The target is a type II toxin-antitoxin system mRNA interferase toxin of the RelE/StbE family, from Bacteria, and the chain shown may be one domain of a longer protein. Toxins of this family stop protein synthesis by cutting messenger RNA.

Target sequence: MSYQYKPTKKFWAQFRALPAAQQASTRAKLRIFKVDPFDQRLRTHKIHHLSAIFKRTVHAVVIEGDLRAAFFIEGDTVVSFAIGTHDIYKR

The site on the target brings together several short stretches. The N-terminal residues Met1 to Tyr5 lie beside a helix carrying Arg31, Lys34 and Val35. Next to these are the loop from Asp36 to Asp39, strand residues Ile73 and Val78, and the loop residues Gly75 and Asp76. The surface is therefore mixed: greasy and aromatic patches, positive charge on the helix, and acidic side chains at Asp36 and Asp76.

The binder is a nanobody, a single antibody domain that reaches its target mostly through three loops, CDR1, CDR2 and CDR3. Residues are numbered sequentially along each chain, not by an antibody scheme.

Starting design: QVQLVESGGGLVQAGGSLRLSCAASGITFSTYNMAWYRQDPGKQRALVARIFPSGGTIYDDSVKGRFTISRDNAKNTVHLQMNSLKPEDTAVYYCNAGSLFRSVRYWGQGTQVTVSS

This is the structural model for those sequences.
């Protein structure tokens, strides 16, 4: 049993598609996120419609500007599953 | 040397309350998420509640609305307020400190909670 971070294949693919500057910004925010996904600097907030769809609390983290990453926590696992400007709100 | 020391367990009647405490030393407390787990005989430890440095929380569904996890970063303590206790809450409760940044977990020795009907 291990408290762990498991980004999805979709998250990883979307991350790799970002421009290099946005990849760097994401890595900087990930360092904060790994200490505390609810750190005030991340401006973490609930995505109500995705939470209703997935029947679990889904959050967004602000990377920079309108770039967001979506995640949920299930037991010991933190799962980021999307990153983008508009695409994280689409199923 | 890392130490997590639980206290506050005991025997209580159904419907009653207990407050568990965990004192941490030997870690930079403000950088760890803290959790309470429970263990039933012959089973693996199961998450009851987790609290992050910012105060964000998660709870197992079976305890939502009845238990409250809190932390005091100045005193390096984490607490579990257990209200409306039921016999099925009987277990050994363990304090846990963890970090995603490092795959590191520390455990206390456990404290027994027994809820009689």
């Amino acid at each position: 049993m291990s408290y762990q971070y498991k980004p999805t294949k979709k998250f990883w693919a979307q991350f790799r598609a970002l421009p290099a500057a946005q990849q760097a910004s994401t890595r900087a925010k990930l360092r904060i996120f790994k200490v505390d996904p609810f750190d005030q600097r991340l401006r973490t907030h609930k995505i109500h419609h995705l939470s209703a769809i997935f029947k679990r609390t889904v959050h967004a983290v602000v990377i920079e500007g309108d770039l967001r990453a979506a995640f949920f926590i299930e037991g010991d696992t933190v799962v980021s599953f999307a990153i983008g400007t508009h695409d994280i709100y689409k199923r | 040397q890392v130490q997590l020391v639980e206290s506050g367990g005991g025997l209580v009647q159904a419907g009653g309350s207990l407050r568990l405490s965990c004192a941490a030393s030997g870690i930079t407390f403000s950088t760890y998420n803290m959790a309470w787990y429970r263990q039933d005989p012959g089973k693996q430890r199961a998450l009851v509640a987790r609290i992050f440095p910012s105060g964000g929380t998660i709870y197992d569904d079976s305890v939502k609305g009845r238990f409250t996890i809190s932390r005091d970063n100045a005193k390096n303590t984490v607490h579990l307020q257990m209200n409306s206790l039921k016999p099925e809450d009987t277990a050994v409760y363990y304090c846990n400190a963890g970090s995603l940044f490092r795959s590191v977990r520390y455990w206390g020795q456990g404290t027994q909670v027994t809820v009689s009907s």

All the structures and binding effects described here are computed; however plausible they look, nothing has been measured. Each variant is compared with the current lead, which at first is the starting design.

Phe52 of the binder sits in CDR2. What happens with F52M, which trades an aromatic ring for a flexible, unbranched side chain?

Prediction: the variant is a far poorer predicted binder, and the starting design remains the current lead. In the lead, Phe52 lies against the target's Tyr3, Asp36, Pro37, Phe38 and Ile73. With Met52 the model settles on no reliable placement, so there are no new contacts to compare. A likely reason is that methionine lacks the flat aromatic face that suits this largely greasy pocket.

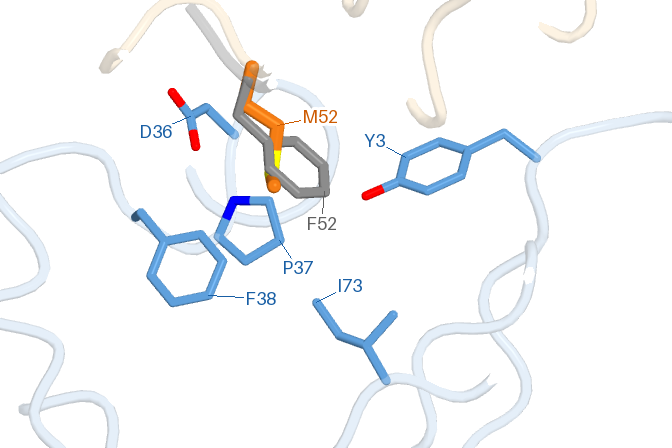
Close-up of F52M, with the old side chain in gray, the new one in orange and target residues Tyr3, Asp36, Pro37, Phe38 and Ile73 in blue. Only one of the repeated predictions is pictured each time, with dashes for its possible hydrogen bonds; only those that persist from model to model count as bonds in the text.

Leu100 is in the binder's CDR3. How does L100M, one hydrophobic side chain for another, compare with the current lead?

Prediction: computed binding goes down, though not drastically, and the lead is unchanged. Leu100 touches the target's Tyr3, Gln4, Tyr5, Lys34 and Val78. Met100 keeps the first four and loses Val78. The missing hydrophobic contact may account for the drop, since the rest of the local contacts survive.

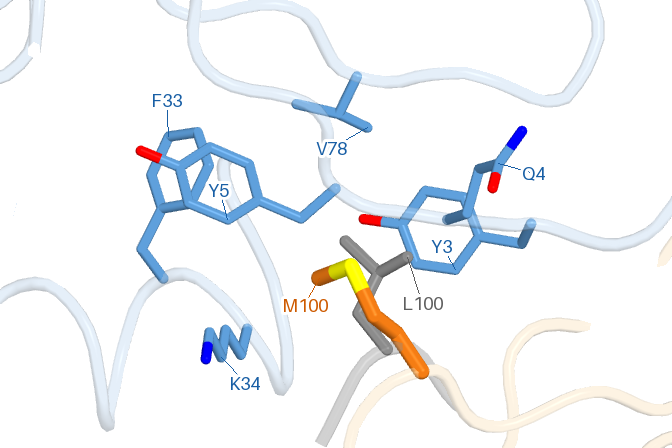
Close-up of L100M beside target residues Tyr3, Gln4, Tyr5, Phe33, Lys34 and Val78.

Return to position 52 in CDR2. What does F52L do, putting a branched aliphatic side chain where the ring was?

Prediction: this variant ranks far worse in the computation, and the lead stays as it is. Phe52's contacts with Tyr3, the Asp36 to Phe38 stretch and Ile73 have no dependable counterpart, because the modelled complex is too uncertain to read. Leucine is hydrophobic, as methionine is, so greasiness alone appears not to be enough here; the shared loss is the aromatic ring.

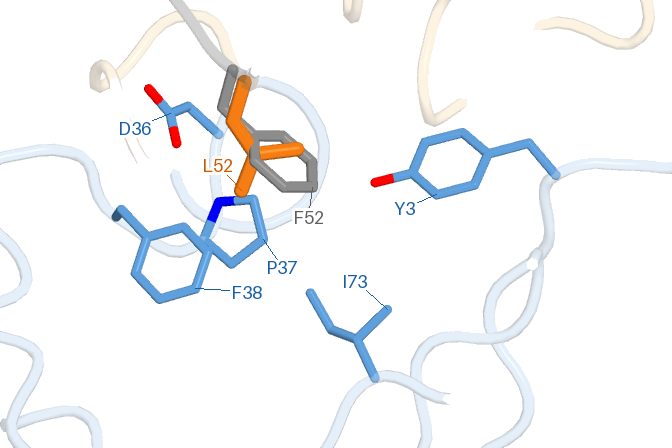
Close-up of F52L, the variant laid onto the earlier design's pose, with target residues Tyr3, Asp36, Pro37, Phe38 and Ile73.

Arg50 is also in CDR2. If R50K keeps the positive charge but changes the group that carries it, how does the variant fare?

Prediction: far worse; it is a much poorer predicted binder and is not carried forward. Arg50 rests on the target's Tyr3 and forms a salt bridge with Asp76. The lysine variant gives no trustworthy pose, so whether Lys50 could reach Asp76 is unknown. The inference is that positive charge by itself does not replace arginine's broader, flatter charged group.

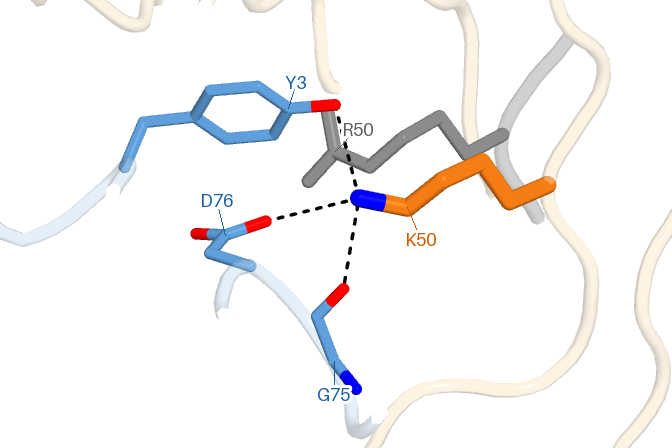
Close-up of R50K with target residues Tyr3, Gly75 and Asp76.

Asn33 lies in CDR1. What is the effect of N33L, a polar side chain replaced by a hydrophobic one?

Prediction: computed binding falls sharply, and the starting design is still the lead. Asn33 sits against the target's Tyr3. With Leu33, the prediction offers no arrangement firm enough to interpret. The loss of polarity may be to blame, but the contacts cannot confirm it.

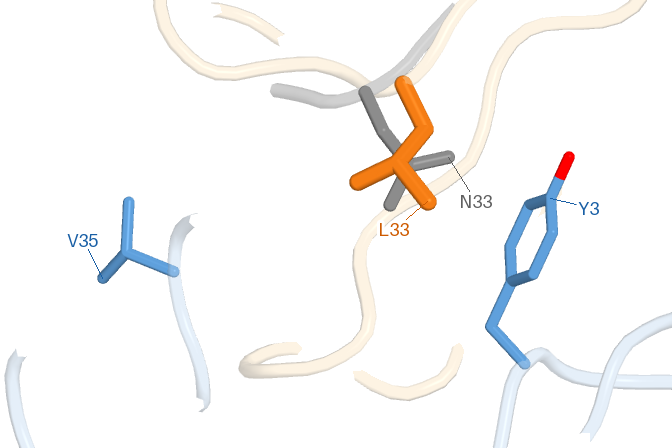
Close-up of N33L with target residues Tyr3 and Val35.

Consider position 52 once more. What does F52W do, exchanging one aromatic side chain for a larger one that also has a polar NH group?

Prediction: the variant is a better predicted binder and becomes the current lead. Trp52 keeps every contact Phe52 had, with Tyr3, Asp36, Pro37, Phe38 and Ile73, and adds a hydrogen bond to Tyr3. Elsewhere, Leu100 loses its contact with Val78. The gain plausibly comes from keeping the aromatic surface while adding a polar interaction.

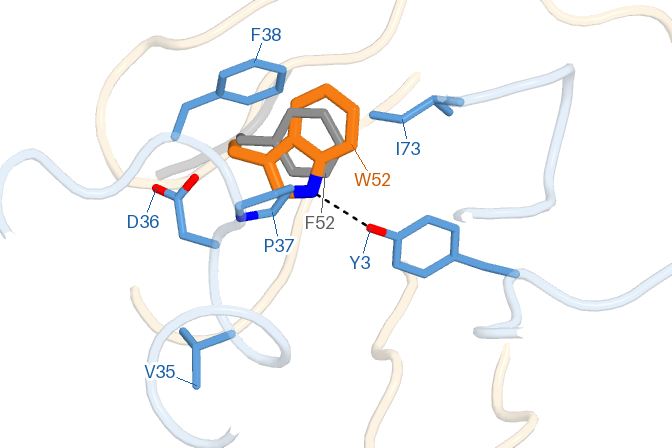
Close-up of F52W with target residues Tyr3, Val35, Asp36, Pro37, Phe38 and Ile73.

The current lead now carries Trp52. In this background, how does R50Y behave, with an uncharged aromatic side chain in place of CDR2's arginine?

Prediction: it ranks far worse, and the Trp52 design is kept. Arg50's contact with Tyr3 and salt bridge with Asp76 give way to a model without a reliable binding arrangement. Tyrosine is large and can form hydrogen bonds, but it has no positive charge to pair with Asp76, which is a reasonable explanation for the fall.

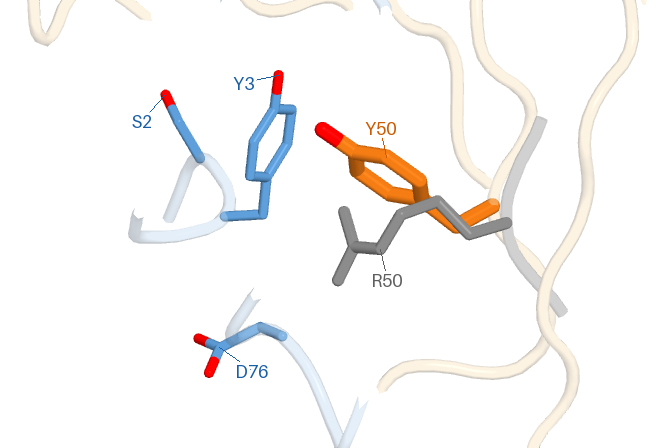
Close-up of R50Y with target residues Ser2, Tyr3 and Asp76.

What if position 50 instead receives a shorter, neutral, polar side chain, as in R50N?

Prediction: computed binding again goes down by a large margin, leaving the lead unchanged. Asn50 makes no lasting contact with the target, so both the touch on Tyr3 and the salt bridge with Asp76 disappear. Nearby, Tyr37 no longer rests on Asp76, and Leu100 loses Tyr5. Asparagine is probably too short, and it lacks the charge that Asp76 would attract.

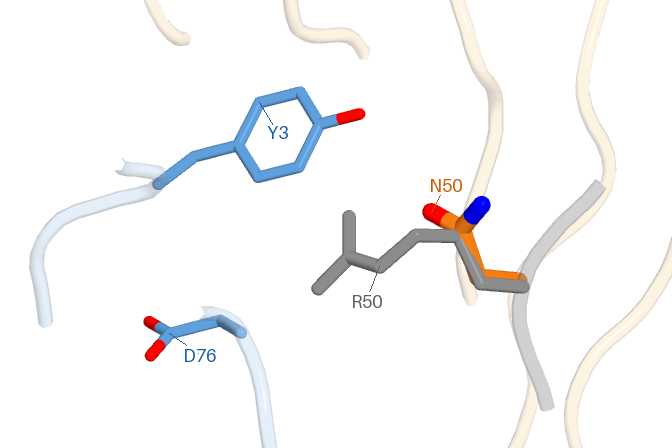
Close-up of R50N with target residues Tyr3 and Asp76.

Gly98 is in CDR3 and has no side chain. What follows from G98F, which adds a bulky aromatic ring?

Prediction: the variant is a poorer predicted binder, so the lead holds. Gly98 has only a marginal contact with the target's Tyr3, whereas Phe98 lies firmly against it. That local gain comes with losses elsewhere: Asn33 leaves Tyr3, Leu100 leaves Gln4 and Phe101 leaves Lys34. The added bulk may be displacing neighbors that were already well placed.

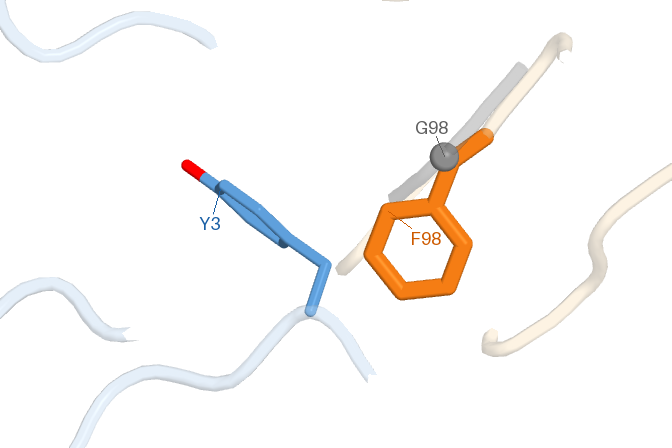
Close-up of G98F with target residue Tyr3.

Ser54 sits in CDR2. How much does S54A matter, given that it removes the side-chain hydroxyl?

Prediction: hardly at all; the variant ranks about level with the lead, which is retained. Ser54 has hydrogen bonds to Asp36 from both its backbone and its side chain, and its side chain also bonds to the backbone of Phe38. Ala54 keeps only the backbone hydrogen bond to Asp36. The hydroxyl's bonds therefore seem to add little to predicted binding, perhaps because the backbone bond remains.

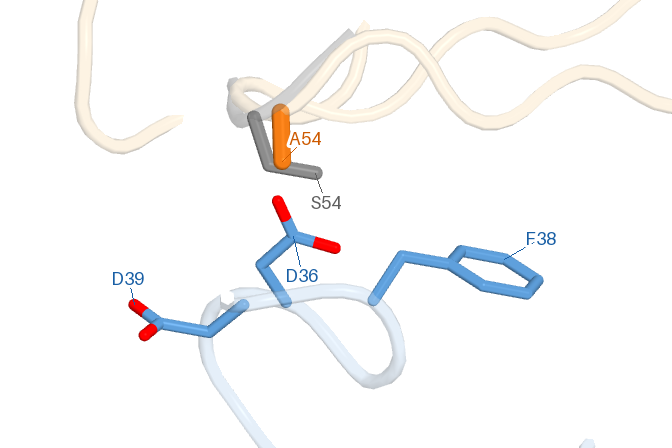
Close-up of S54A with target residues Asp36, Phe38 and Asp39.

In CDR1, what happens with N33S, a smaller polar side chain for a larger one?

Prediction: computed binding goes up, and the variant, now carrying Trp52 and Ser33, becomes the current lead. The contacts do not make the reason obvious. Ser33 has a weaker touch on Tyr3 than Asn33 had, and the salt bridge between Arg50 and Asp76 is absent from this model. On the other side, Leu100 regains Val78. The small polar side chain may simply crowd Tyr3 less, but that is a tentative reading.

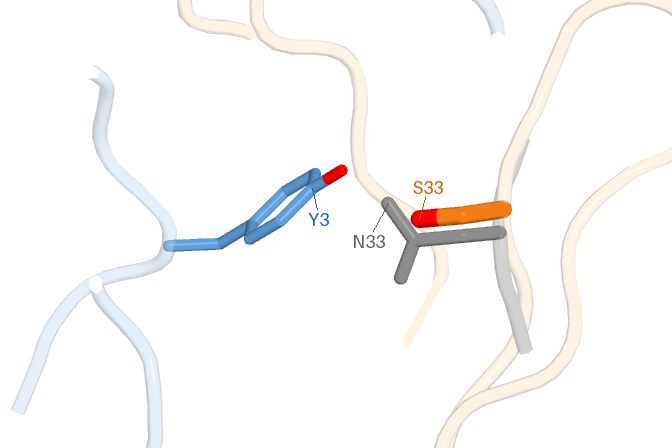
Close-up of N33S with target residue Tyr3.

Arg105 is near the end of CDR3. What does R105E do, reversing the charge from positive to negative?

Prediction: this is a better predicted binder, and the lead now combines Trp52, Ser33 and Glu105. Arg105 hydrogen-bonds to Ser2 and to the backbone of Tyr3, and rests on both residues. Glu105 lies against Met1 and Ser2 and hydrogen-bonds to the backbones of Ser2 and Tyr3. Around it, Tyr37 gains Ser2, Arg50 gains a packing contact with Asp76, and Leu47 moves from Gly75 to Asp76. The improvement may reflect glutamate's polar hold on the target's N-terminal backbone, although the neighboring shifts could contribute.

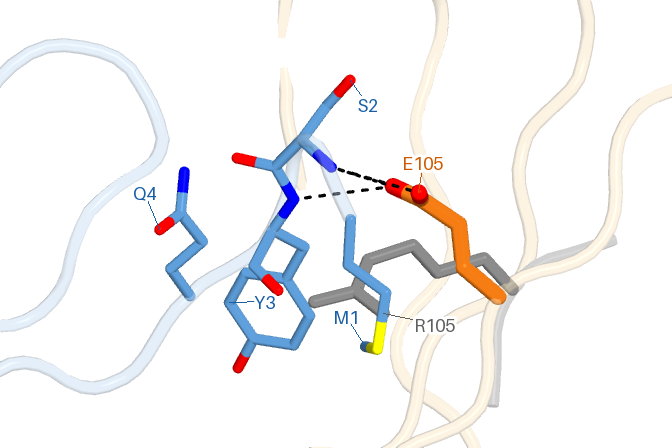
Close-up of R105E with target residues Met1, Ser2, Tyr3 and Gln4.

With that lead, what becomes of the interface under R50G, which removes the whole side chain at position 50?

Prediction: the variant ranks far worse and is set aside. In the lead, Arg50 touches Tyr3 and Asp76 and has its salt bridge with Asp76. Gly50 offers only a faint contact with Met1. Ser33 and Ala35 shift onto Met1, but Tyr37 loses its hydrogen bond and packing with Asp76, and Trp52 loses its hydrogen bond to Tyr3. Without a charged side chain, nothing at position 50 can answer Asp76, and the new Met1 contacts do not appear to compensate.

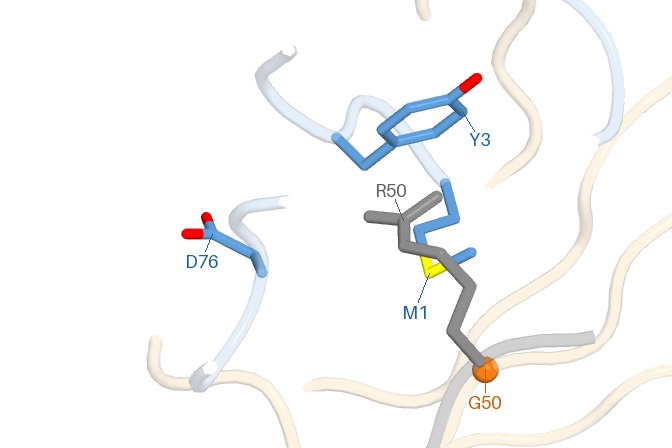
Close-up of R50G with target residues Met1, Tyr3 and Asp76.

Ile58 belongs to CDR2. How does I58R, a long charged side chain for a hydrophobic one, affect the design?

Prediction: it is a far poorer predicted binder, and the lead does not change. Ile58 meets the target's Ile73, one hydrophobic side chain against another. For Arg58 the model yields no pose worth trusting. Placing a charge beside Ile73 is a plausible cause of the drop.

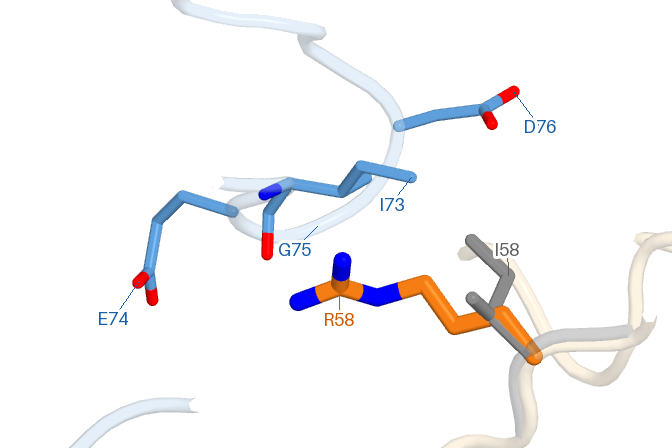
Close-up of I58R, the variant laid onto the earlier design's pose, with target residues Ile73, Glu74, Gly75 and Asp76.

Ser33 in CDR1 is small and polar. What does S33R do, making the side chain long and positively charged?

Prediction: computed binding drops steeply, so Ser33 stays in the lead. Arg33 makes a fuller contact with Tyr3 than Ser33 does, Leu47 gains Gly75 and Leu100 gains Val35. Yet Tyr37 loses Ser2, while Leu47 and Arg50 both lose their packing on Asp76. The large side chain probably disturbs these neighbors, so more contact with Tyr3 does not mean better predicted binding.

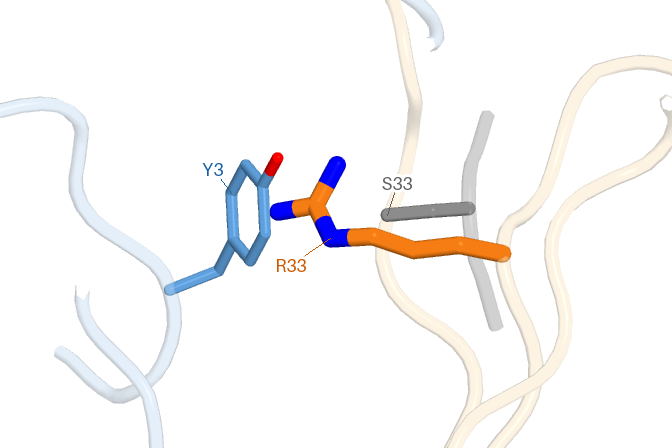
Close-up of S33R with target residue Tyr3.

Phe101 is in CDR3. Does F101L, an aliphatic side chain for an aromatic one, shift the ranking?

Prediction: no clear shift; the variant is about equal to the lead, which is kept. Phe101 lies against Arg31, Lys34 and Val35, and its backbone hydrogen-bonds to the backbone of Lys34. Leu101 preserves all of this. Hydrophobic contact seems sufficient here, with no evident need for a ring.

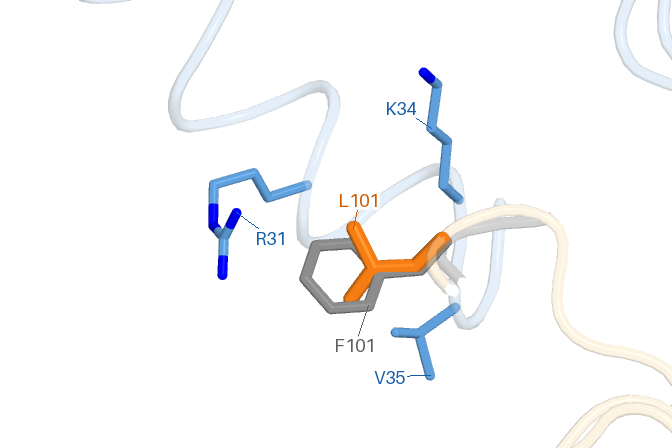
Close-up of F101L with target residues Arg31, Lys34 and Val35.

At position 100 of CDR3, how does L100I compare, given that it only moves the branch point of the side chain?

Prediction: the two are computed to bind about equally well, and Leu100 is retained. Ile100 still reaches Tyr3, Gln4, Tyr5, Lys34 and Val78. The backbone hydrogen bond with Lys34 is no longer seen, without a visible penalty. Similar size and greasiness probably explain the tie.

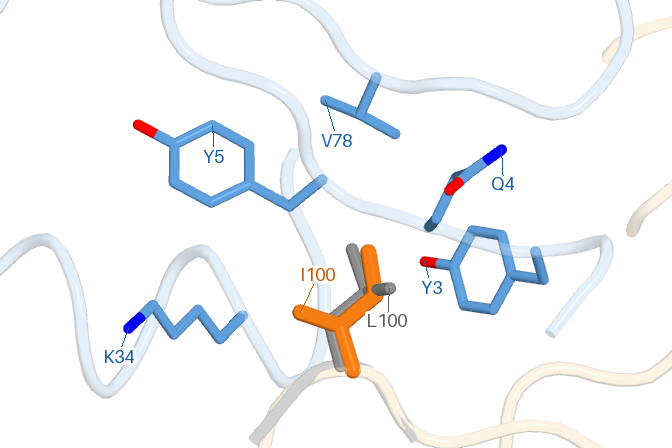
Close-up of L100I with target residues Tyr3, Gln4, Tyr5, Lys34 and Val78.

The overall best is therefore the current lead, F52W + N33S + R105E relative to the starting design. It is predicted to bind far better than that design, and its modelled interface is confident.

Final design: QVQLVESGGGLVQAGGSLRLSCAASGITFSTYSMAWYRQDPGKQRALVARIWPSGGTIYDDSVKGRFTISRDNAKNTVHLQMNSLKPEDTAVYYCNAGSLFRSVEYWGQGTQVTVSS

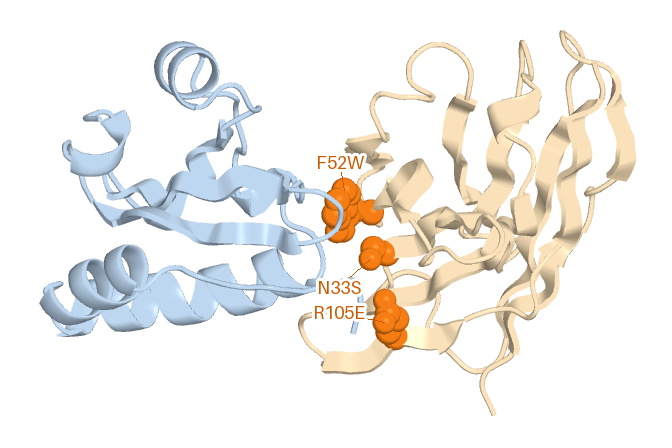
The whole final complex, with the target in pale blue, the binder in pale orange and the side chains that differ from the starting design as orange spheres.

What does this target want from a binder? The predictions favor a broad aromatic side chain at position 52, set against Tyr3, the Asp36 to Phe38 loop and Ile73. Tryptophan ranks above phenylalanine, while methionine and leucine fall far behind. They also favor arginine at position 50, facing Tyr3 and Asp76: lysine, tyrosine, asparagine and glycine all cost a great deal, so neither charge nor size alone appears to suffice.

Position 33, near Tyr3, favors a small polar residue. Serine ranks above asparagine, and both leucine and arginine are strongly disfavored. Position 58 favors a hydrophobic side chain against Ile73 over a charged one, though only arginine was tried as an alternative. At position 100, leucine and isoleucine serve equally well across Tyr3, Tyr5 and Val78, and methionine is poorer. Position 101 accepts either phenylalanine or leucine along the helix.

At position 105, glutamate is favored over arginine beside Met1, Ser2 and Tyr3, but no other residue was tried, so the wider rule is open. Position 54 tolerates losing its hydroxyl, at least while its backbone bond to Asp36 remains. The predictions advise against adding bulk at position 98, judging from phenylalanine alone. They also warn against counting contacts one by one: two variants that touched Tyr3 more fully, G98F and S33R, ranked lower as contacts elsewhere were lost.